# Mutation by mutation: an antibody Fv against a KTSC domain-containing protein

The target is a KTSC domain-containing protein from Bacteria, with this sequence: MERYKNTGGNSGISFFETGTDYILVKFSDTARPYKYSYQKAGCCHVEKMKALARKGSGLNTYINQYVKDLYD

The starting antibody Fv, with each chain numbered sequentially from its first residue, is: VH: QVQLVQSGAEVKKPGASVKLSCKASGFTSDDYNISWVRQAPGQGLEWMGEILISSGTANYAQKFQGRVTITADTSTSTAYMELSSLRSEDTAVYYCARYDFADWFDEDSDDDGDKTSWGQGTLVTVSS VL: DIQMTQSPSSLSASVGDKVTITCHASQGIIDMLAWYQQKPGKAPKPLIYAADKLESGVPSRFSGGGSGADYTLTISSLQPEDFATYYCQQFFGNTSTFGQGTKVEIK

The two are predicted to dock like this:
């Protein structure tokens, strides 16, 4: 998994991993990563999340606003 | 440049099924998404469903759930759409479309390619 | 499913006019929207993706705008080749829908 930069300094996300049709997000306070897939969350959400993950900011806020329960 | 080539026109009776194909060419990756869209005569565009060819994962519009099956053959880069229990209202041109969402939200990406490609369409006529 | 409502359903305009077409989504879709041009007997032609980004080879007189639930397609100086039907399409969530279309006639 790749380290989430957390440029805002107070995100609860530690790591992420991207695949063709998904993103895995590892939260600091959980034992396992959460998978957000094209099938469950939709391709535009997943691609937006990948962009936020690579940027290192805004990903946790985005998840809570738009895809909170749309993990596999 | 991605090209989508669809199978030829079909004439069917009510109650039959039809299976259409959409072959992607000029494409160097298995990471694309194929949608099926139809247009009845004189009507607007109607999204039916989609598949990611590499994984075989599909989503369907609620209207078509239970009647449509979208599949893929990764060895040939071909998507298929099967519509069952045909009615006269299913007479339409059926399009496949490929979308590349990877660059939609990437601020640092160079913009150098087509994000969307459409097939030429396949006419399906359902008549008694 | 998210409903997309285009307005107007049709319009007539002269060459050189500025034309604006709107698309209203039944909820916010955060720029997850594309615009298409379709001429009779032809497949839809992509114009705009991600609400405001031009597809390759599309003339700069076309532009996209809006946010939240309300989006626009603008043609800054209408040309004879621009008469067609225009559609929006949303990609929010794991399904998609089109607007009903807007027919642009040159007169």
């Amino acid at each position: 998994m790749e380290r989430y930069k957390n440029t805002g300094g107070n995100s609860g996300i530690s790591f992420f991993e991207t695949g063709t049709d998904y993103i895995l997000v590892k939260f600091s306070d959980t034992a396992r990563p959460y998978k957000y897939s094209y099938q469950k969350a939709g391709c535009c959400h997943v691609e937006k999340m990948k962009a936020l993950a690579r940027k290192g900011s805004g990903l946790n806020t985005y998840i809570n606003q738009y895809v909170k329960d749309l993990y596999d | 440049q991605v090209q989508l080539v669809q199978s030829g026109a079909e004439v069917k009776k009510p109650g039959a099924s039809v299976k259409l194909s959409c072959k992607a060419s000029g494409f160097t990756s298995d990471d694309y998404n194929i949608s099926w869209v139809r247009q009845a005569p004189g009507q607007g565009l109607e999204w039916m469903g989609e598949i990611l060819i590499s994984s075989g994962t599909a989503n369907y519009a609620q209207k078509f759930q239970g009647r449509v099956t979208i599949t893929a053959d990764t060895s040939t880069s071909t998507a298929y759409m099967e519509l069952s229990s045909l009615r006269s209202e299913d007479t339409a041109v059926y399009y496949c479309a490929r979308y590349d969402f990877a660059d939609w939200f990437d601020e640092d990406s160079d913009d150098d390619g087509d994000k969307t490609s459409w097939g030429q369409g396949t006419l399906v006529t359902v008549s008694s | 499913d998210i409903q997309m409502t285009q307005s107007p359903s049709s319009l007539s305009a002269s060459v050189g006019d500025k034309v604006t077409i709107t698309c209203h989504a039944s909820q916010g879709i955060i720029d997850m929207l594309a615009w298409y041009q379709q001429k009779p007997g032809k497949a839809p032609k992509p114009l705009i993706y991600a609400a405001d980004k031009l597809e390759s080879g599309v003339p700069s007189r076309f532009s996209g705008g809006g946010s939240g639930a309300d989006y626009t397609l603008t043609i800054s100086s209408l040309q004879p080749e621009d008469f067609a039907t225009y559609y929006c399409q949303q990609f929010f969530g794991n399904t998609s829908t089109f607007g009903q279309g807007t027919k642009v006639e040159i007169k």

Everything below comes from computation: none of these antibodies has been made or tested, and both the structures and the effects on binding are predictions.

## Heavy-chain Asp31→Tyr

The first candidate changes heavy-chain Asp31, in CDR-H1, to Tyr. It is superior to the starting design by the score, so Tyr31 is carried forward into the parent.

Both the old Asp and the new Tyr sit against the target's Thr20. The surroundings shift a little: heavy-chain Ser54 now contacts Thr20 and hydrogen-bonds to the target's Asp21, while heavy-chain Leu52 trades Asp21 for Gln39. Heavy-chain Phe101 loses its contact with Glu47. A likely reason for the gain is charge, since the mutation removes a negative side chain from the neighborhood of the target's own Asp21.

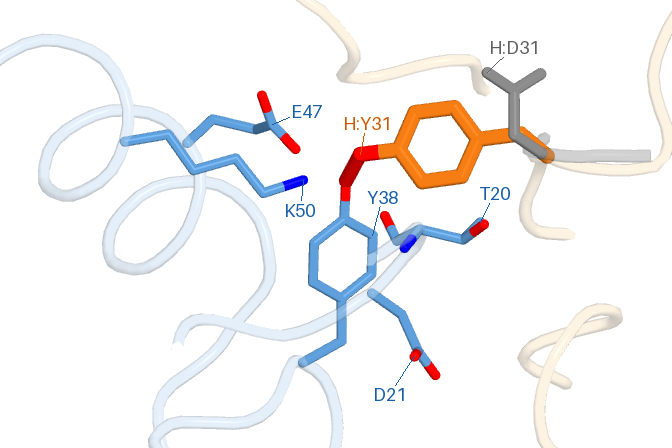
Close-up of heavy-chain Asp31→Tyr, with the old side chain in gray, the new one in orange and the target's residues, including Thr20 and Asp21, in blue. These views use one predicted model apiece and draw its polar contacts as dashes; only those that persist from model to model count as bonds in the text.

## Heavy-chain Leu52→Pro with light-chain Met32→Phe

This candidate pairs a CDR-H2 mutation, heavy-chain Leu52→Pro, with a CDR-L1 mutation, light-chain Met32→Phe. The pair is superior to the parent by the score, and both mutations are kept.

Leu52 leans on the target's Tyr38 and Gln39; Pro52 keeps Tyr38 and swaps Gln39 for Asp21. On the light chain, Phe32 covers the same two target residues as Met32 did, Cys44 and His45. There is a cost nearby, because heavy-chain Thr57 and the backbone of heavy-chain Ala58 both lose hydrogen bonds to Gln39. The contact list therefore doesn't account for the improvement. Phe32 may help by offering a flat aromatic face to Cys44 and His45, but the two mutations arrive together and the credit can't be divided.

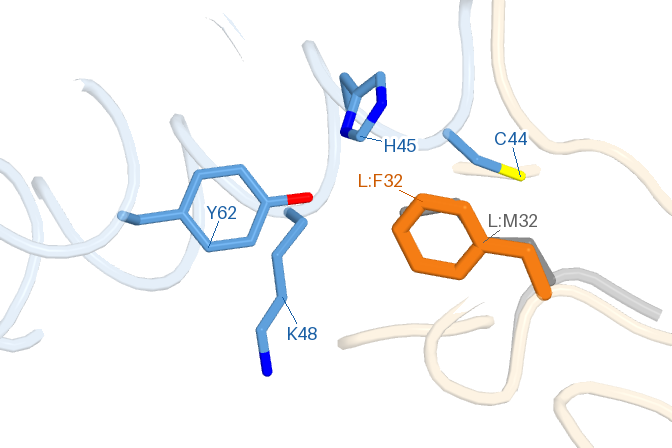
Close-up of light-chain Met32→Phe, with the target's Cys44, His45, Lys48 and Tyr62.

## Heavy-chain Ala58→Thr

Here a single CDR-H2 residue, heavy-chain Ala58, becomes Thr. The score puts this candidate level with the parent, so the parent stays as it is, with Ala58.

On paper the contacts look richer. Ala58 has only a marginal contact with the target's Gln39, whereas the backbone of Thr58 hydrogen-bonds to it. Heavy-chain Ser54 also gains a hydrogen bond to Thr20, and heavy-chain Asn59 settles against Gln39. One plausible reading is that the new bond owes little to the Thr side chain, since it runs through the backbone, and Ala58 made the same bond in the starting design.

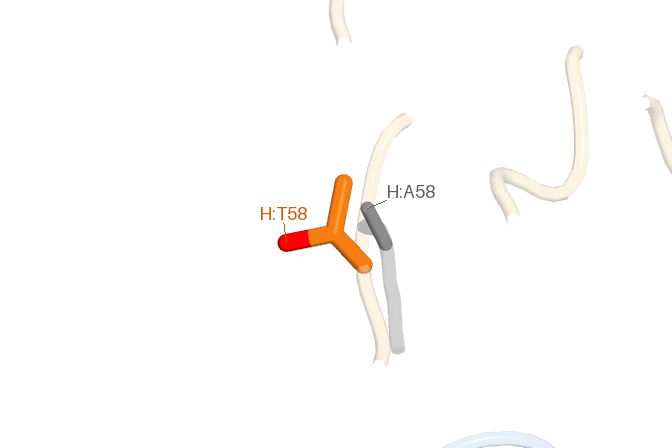
Close-up of heavy-chain Ala58→Thr, where no target residue is close enough to be drawn.

## Heavy-chain Tyr31→Asp with light-chain Phe91→Ile

This candidate returns heavy-chain position 31 to its original Asp and changes light-chain Phe91, in CDR-L3, to Ile. By the score it is far inferior, and neither mutation is kept.

Tyr31 rests on the target's Thr20, while Asp31 now has only a slight contact there. Ile91 still sits against Cys44, as Phe91 does, and heavy-chain Asn59 even gains a contact with Gln39. Restoring a negative charge close to the target's Asp21 probably hurts, but the pair alone can't show how much of the drop belongs to each position.

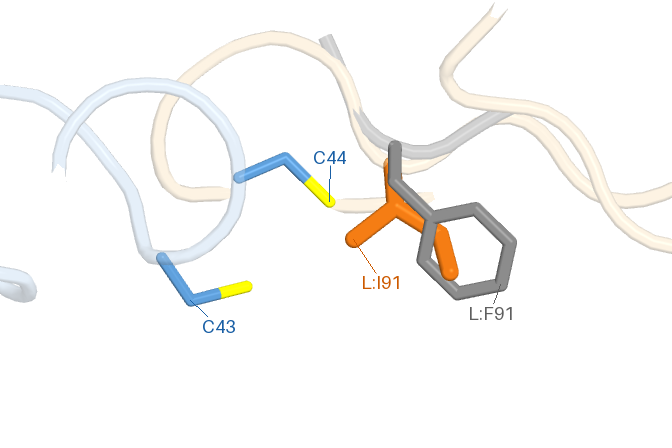
Close-up of light-chain Phe91→Ile, with the target's Cys43 and Cys44.

## Light-chain Phe91→Met

Now light-chain Phe91 changes by itself, to Met. The candidate is inferior to the parent by the score, though not drastically so, and Phe91 stays.

The contact is the same by name: Phe91 and Met91 both lie against the target's Cys44. What differs is the character of the side chain, as Met is nonpolar but flexible and not aromatic. The likely inference is that this spot favors a rigid aromatic ring, and that greasiness alone isn't enough.

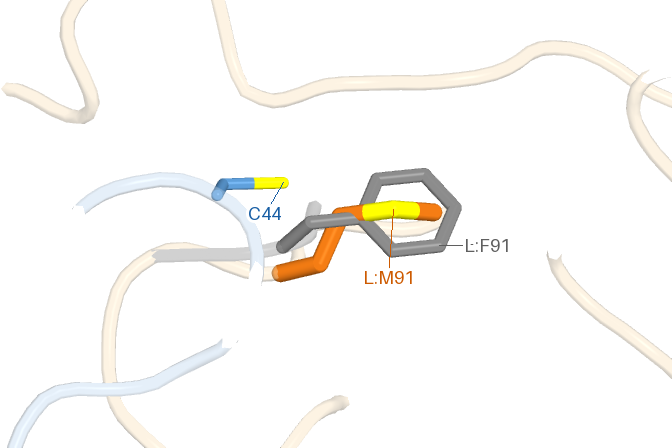
Close-up of light-chain Phe91→Met, with the target's Cys44.

## Heavy-chain Phe105→His

This is another single mutation, in CDR-H3: heavy-chain Phe105 becomes His. The candidate is far inferior by the score, and the parent keeps Phe105.

In the parent, Phe105 reaches three target residues at once: Cys44, Glu47 and Lys48. With His105 the model no longer settles on a trustworthy placement of the antibody, so there are no new contacts to interpret. His is still a ring, but a smaller and more polar one, which probably makes it a poorer filler for a position that relies on nonpolar contact.

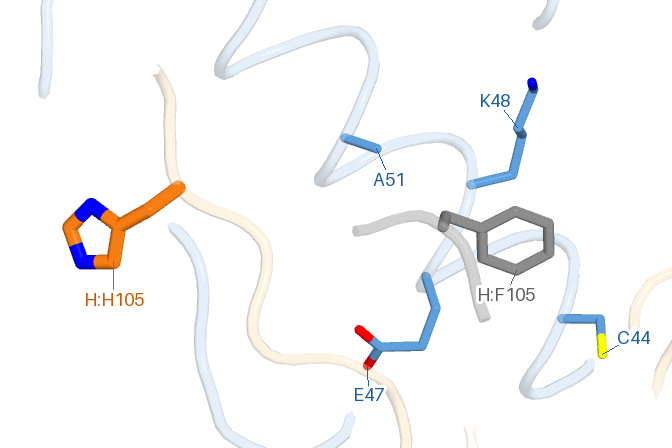
Close-up of heavy-chain Phe105→His, with the variant laid onto the parent's pose beside the target's Cys44, Glu47, Lys48 and Ala51.

## Light-chain Phe32→Ser

This candidate tests light-chain position 32 alone, replacing Phe with Ser. It is inferior by the score, and Phe32 remains in the parent.

Ser32 still meets the target's Cys44 and picks up a hydrogen bond to Lys48, but it gives up His45. Nearby, light-chain Ile30 gains Lys48 and light-chain Asn94 gains a hydrogen bond to the backbone of Lys40, while heavy-chain Ser55 loses its bond to Asp21. The new hydrogen bonds don't rescue the score. Ser is small and polar, so it presumably can't replace the nonpolar surface that Phe32 supplies.

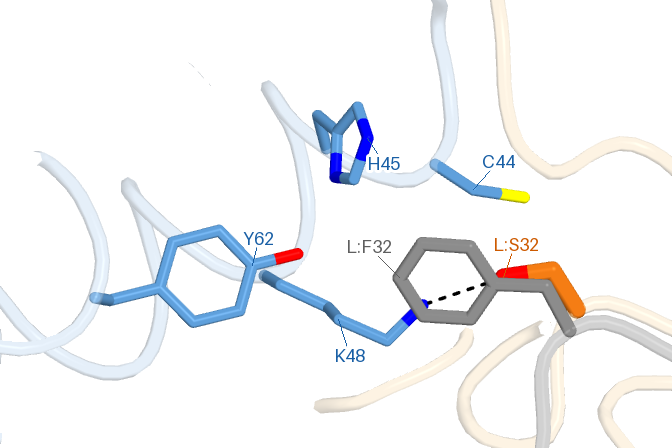
Close-up of light-chain Phe32→Ser, with the target's Cys44, His45, Lys48 and Tyr62.

## Heavy-chain Tyr31→Asn and Pro52→Val with light-chain Phe32→Leu

Three mutations come together: Tyr31→Asn and Pro52→Val on the heavy chain, and Phe32→Leu on the light chain. The candidate is far inferior by the score, and the parent is unchanged.

Asn31 keeps the contact with the target's Thr20. Val52 holds on to Tyr38 but lets go of Asp21, and Leu32 holds on to Cys44 but lets go of His45. Heavy-chain Phe105 also loses Cys44, while the backbone of heavy-chain Ala58 regains its hydrogen bond to Gln39. Leu is nonpolar like Phe but lacks the ring, which may matter at light-chain position 32. Still, nothing here separates the three mutations.

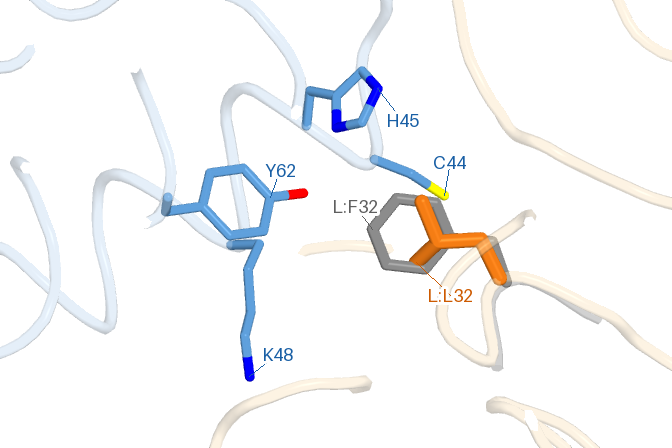
Close-up of light-chain Phe32→Leu, with the target's Cys44, His45, Lys48 and Tyr62.

## Heavy-chain Pro52→Leu and Ser55→Arg with light-chain Ile30→Tyr

This candidate combines Pro52→Leu and Ser55→Arg in CDR-H2 with light-chain Ile30→Tyr in CDR-L1. It is far inferior by the score, and all three mutations are dropped.

In the parent, Pro52 touches the target's Asp21 and Tyr38, Ser55 hydrogen-bonds to Asp21, and Ile30 nestles against Tyr62 and Tyr66. After the change, the predicted placement is too uncertain to read any contacts. Arg55 and Tyr30 are both bulkier than the residues they replace, so crowding is a reasonable suspicion, but it can't be pinned on either one.

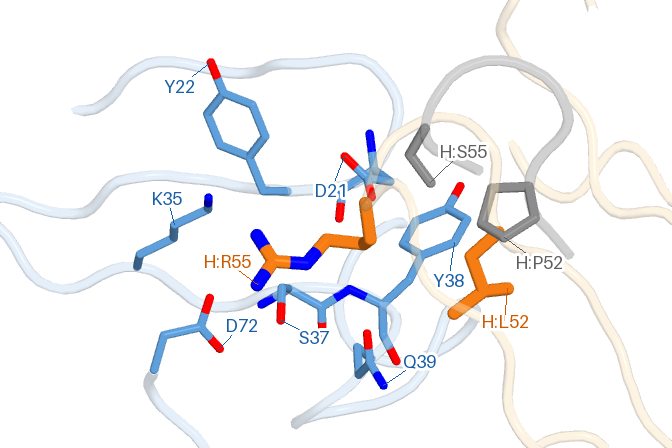
Close-up of heavy-chain Pro52→Leu and Ser55→Arg, with the variant laid onto the parent's pose beside target residues including Asp21, Tyr38 and Gln39.

## Light-chain Asn94→Leu

A single CDR-L3 mutation turns light-chain Asn94 into Leu. The candidate is far inferior by the score, and Asn94 stays.

The side chain of Asn94 hydrogen-bonds to the backbone of the target's Gln39. Leu94 has no polar group with which to do that, and the antibody is predicted to sit in a different pose, where Leu94 makes only faint contact with His45 and Tyr66. Since this mutation stands alone, the loss of that hydrogen bond is the most natural explanation.

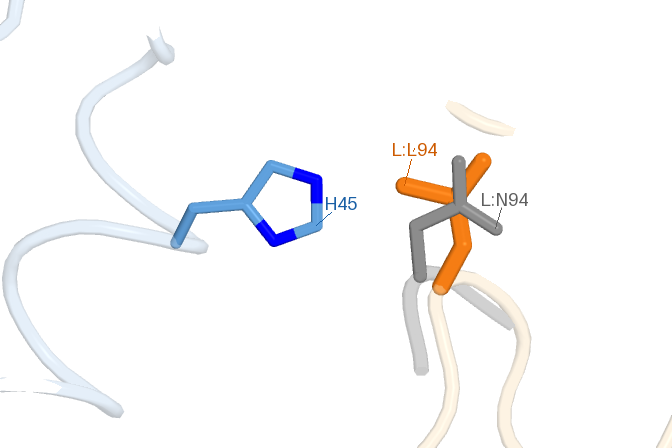
Close-up of light-chain Asn94→Leu, with the old binder laid onto the new pose beside the target's His45.

## Heavy-chain Phe101→Thr with Ala102→Val

Two neighbors in CDR-H3 change here: heavy-chain Phe101 becomes Thr and Ala102 becomes Val. The candidate is far inferior by the score, and the parent keeps Phe101 and Ala102.

Phe101 spans the target's Cys43, Cys44 and Glu47. Thr101 retains the two cysteines, and Val102 takes over the contact with Glu47, so the local patch is still covered. Further away, heavy-chain Ser54 loses Thr20 and heavy-chain Ser55 loses its hydrogen bond to Asp21. Thr is much smaller than Phe and not aromatic, so it probably fills the space less well, although Val102 could share the blame.

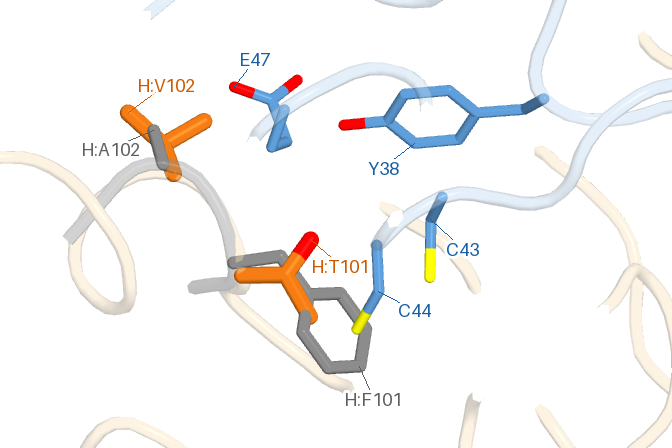
Close-up of heavy-chain Phe101→Thr and Ala102→Val, with the target's Tyr38, Cys43, Cys44 and Glu47.

## Heavy-chain Phe105→Leu with light-chain Phe91→His

This candidate alters two aromatic residues, one on each chain: heavy-chain Phe105→Leu and light-chain Phe91→His. It is far inferior by the score, and both Phe residues stay in the parent.

Phe105 contacts the target's Cys44, Glu47 and Lys48, and Phe91 also lies on Cys44. With both replaced, the model offers no dependable placement, so the new contacts are unknown. Each mutation removes a phenyl ring from the area around Cys44, which may be the common problem, but their separate shares are unresolved.

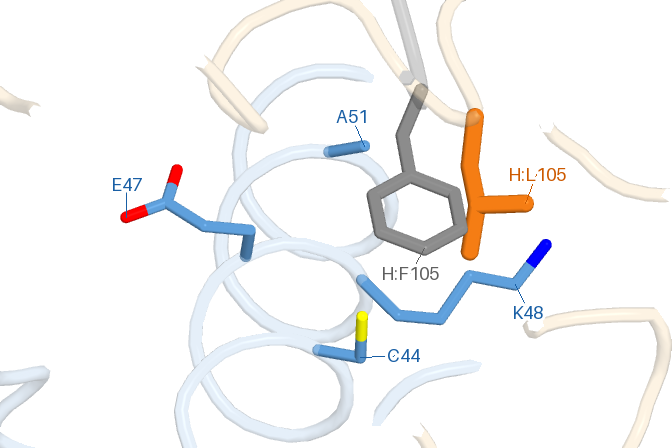
Close-up of heavy-chain Phe105→Leu, with the variant laid onto the parent's pose beside the target's Cys44, Glu47, Lys48 and Ala51.

## Heavy-chain Tyr31→Lys and Asp100→Asn with light-chain Thr95→Ser

Three mutations again: Tyr31→Lys in CDR-H1, Asp100→Asn in CDR-H3, and light-chain Thr95→Ser in CDR-L3. This candidate is superior to the parent by the score, and all three are carried forward.

The contacts explain little of it. Lys31 grazes the target's Thr20 where Tyr31 had a firmer hold, and positions 100 and 95 have no steady contact with the target before or after. Heavy-chain Asn59 gains Gln39, while heavy-chain Ser54 loses Thr20. Lys31 does place a positive charge in the region of the target's Asp21, which could be favorable, but no single mutation can claim the gain.

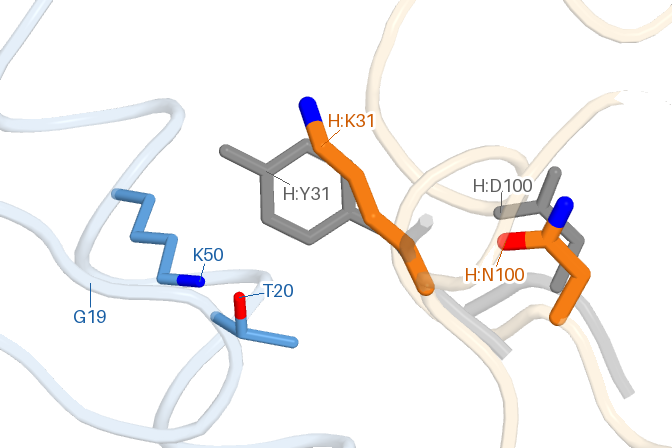
Close-up of heavy-chain Tyr31→Lys and Asp100→Asn, with the target's Gly19, Thr20 and Lys50.

## Heavy-chain Ser55→Thr, Phe105→Tyr and Asp106→His

All three mutations are on the heavy chain: Ser55→Thr in CDR-H2, and Phe105→Tyr and Asp106→His in CDR-H3. The candidate is far inferior by the score, and the parent stands.

The antibody is predicted to shift to a different pose. Tyr105 rests on the target's Ala51 instead of Cys44, Glu47 and Lys48. Thr55 makes faint contacts with Tyr38, Gln39, Ala41 and Gly42, where Ser55 had nothing steady, and His106 loses the slight contact Asp106 had with Arg54. Tyr differs from Phe only by a hydroxyl, so that added polarity may be unwelcome at position 105, though the other two mutations could also contribute.

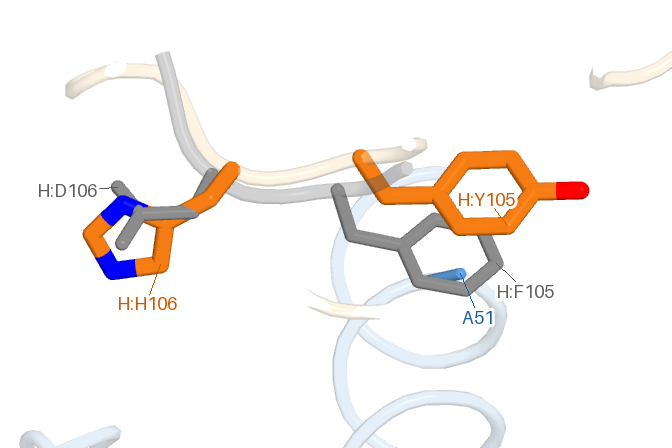
Close-up of heavy-chain Phe105→Tyr and Asp106→His, with the old binder laid onto the new pose beside the target's Ala51.

## Heavy-chain Ser54→Tyr and Phe105→Asp with light-chain Gly93→Lys

This candidate joins heavy-chain Ser54→Tyr and Phe105→Asp with light-chain Gly93→Lys. It is far inferior by the score, and none of the three is kept.

Tyr54 gains a proper contact with the target's Thr20. Asp105, however, loses Cys44, Glu47 and Lys48 and only skims Ala51, while Lys93 leaves the region around Ala41 to His45 and lies against Leu70. Putting a negative charge where a nonpolar ring sat, near the target's Glu47, is a likely source of trouble, but the trio doesn't isolate it.

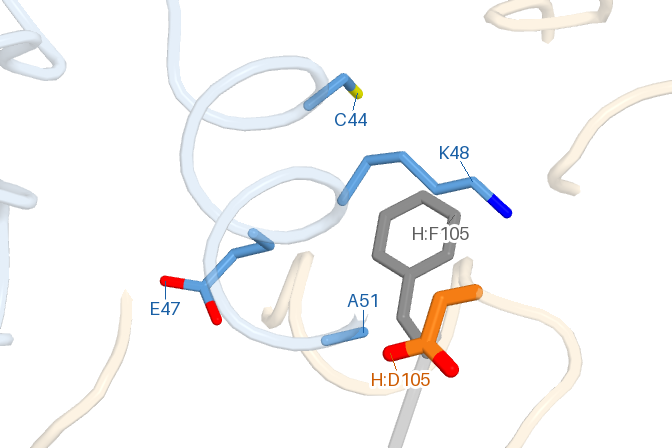
Close-up of heavy-chain Phe105→Asp, with the target's Cys44, Glu47, Lys48 and Ala51.

## The best design

The overall best is the candidate that introduced heavy-chain Lys31 and Asn100 with light-chain Ser95, on top of heavy-chain Pro52 and light-chain Phe32. It is far superior to the starting design by the score, and its predicted interface is held with moderate confidence. Its sequence is: VH: QVQLVQSGAEVKKPGASVKLSCKASGFTSDKYNISWVRQAPGQGLEWMGEIPISSGTANYAQKFQGRVTITADTSTSTAYMELSSLRSEDTAVYYCARYNFADWFDEDSDDDGDKTSWGQGTLVTVSS VL: DIQMTQSPSSLSASVGDKVTITCHASQGIIDFLAWYQQKPGKAPKPLIYAADKLESGVPSRFSGGGSGADYTLTISSLQPEDFATYYCQQFFGNSSTFGQGTKVEIK

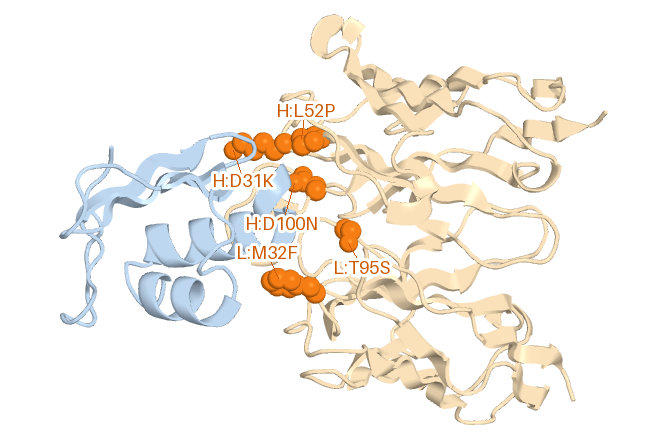
The whole final complex, with the target in pale blue, the binder in pale orange and the side chains that differ from the start as orange spheres.

## What this target wants from a binder

The predictions favor an aromatic cluster around the target's Cys44. Heavy-chain position 105 is the most demanding: it wants Phe, with His alone far inferior and Leu, Tyr and Asp all appearing in far inferior groups. Light-chain position 91 also favors Phe, since Met alone is inferior. Light-chain position 32 favors Phe over Ser, and probably over Leu. Heavy-chain Phe101 looks worth keeping, though it was only changed together with its neighbor.

At light-chain position 94, the predictions favor a side chain that can hydrogen-bond to the backbone of Gln39, as Asn does; Leu fails there.

Near Thr20 and Asp21, heavy-chain position 31 is best kept free of negative charge. Tyr improves on Asp, and Lys belongs to the best design, though it came with two other mutations. Pro at heavy-chain position 52 is a sensible default with the same kind of doubt. Heavy-chain position 58 tolerates either Ala or Thr.

What to avoid, then, is polar or charged replacements in the aromatic cluster, and judging a mutation by its contacts alone: several candidates gain contacts and still score worse.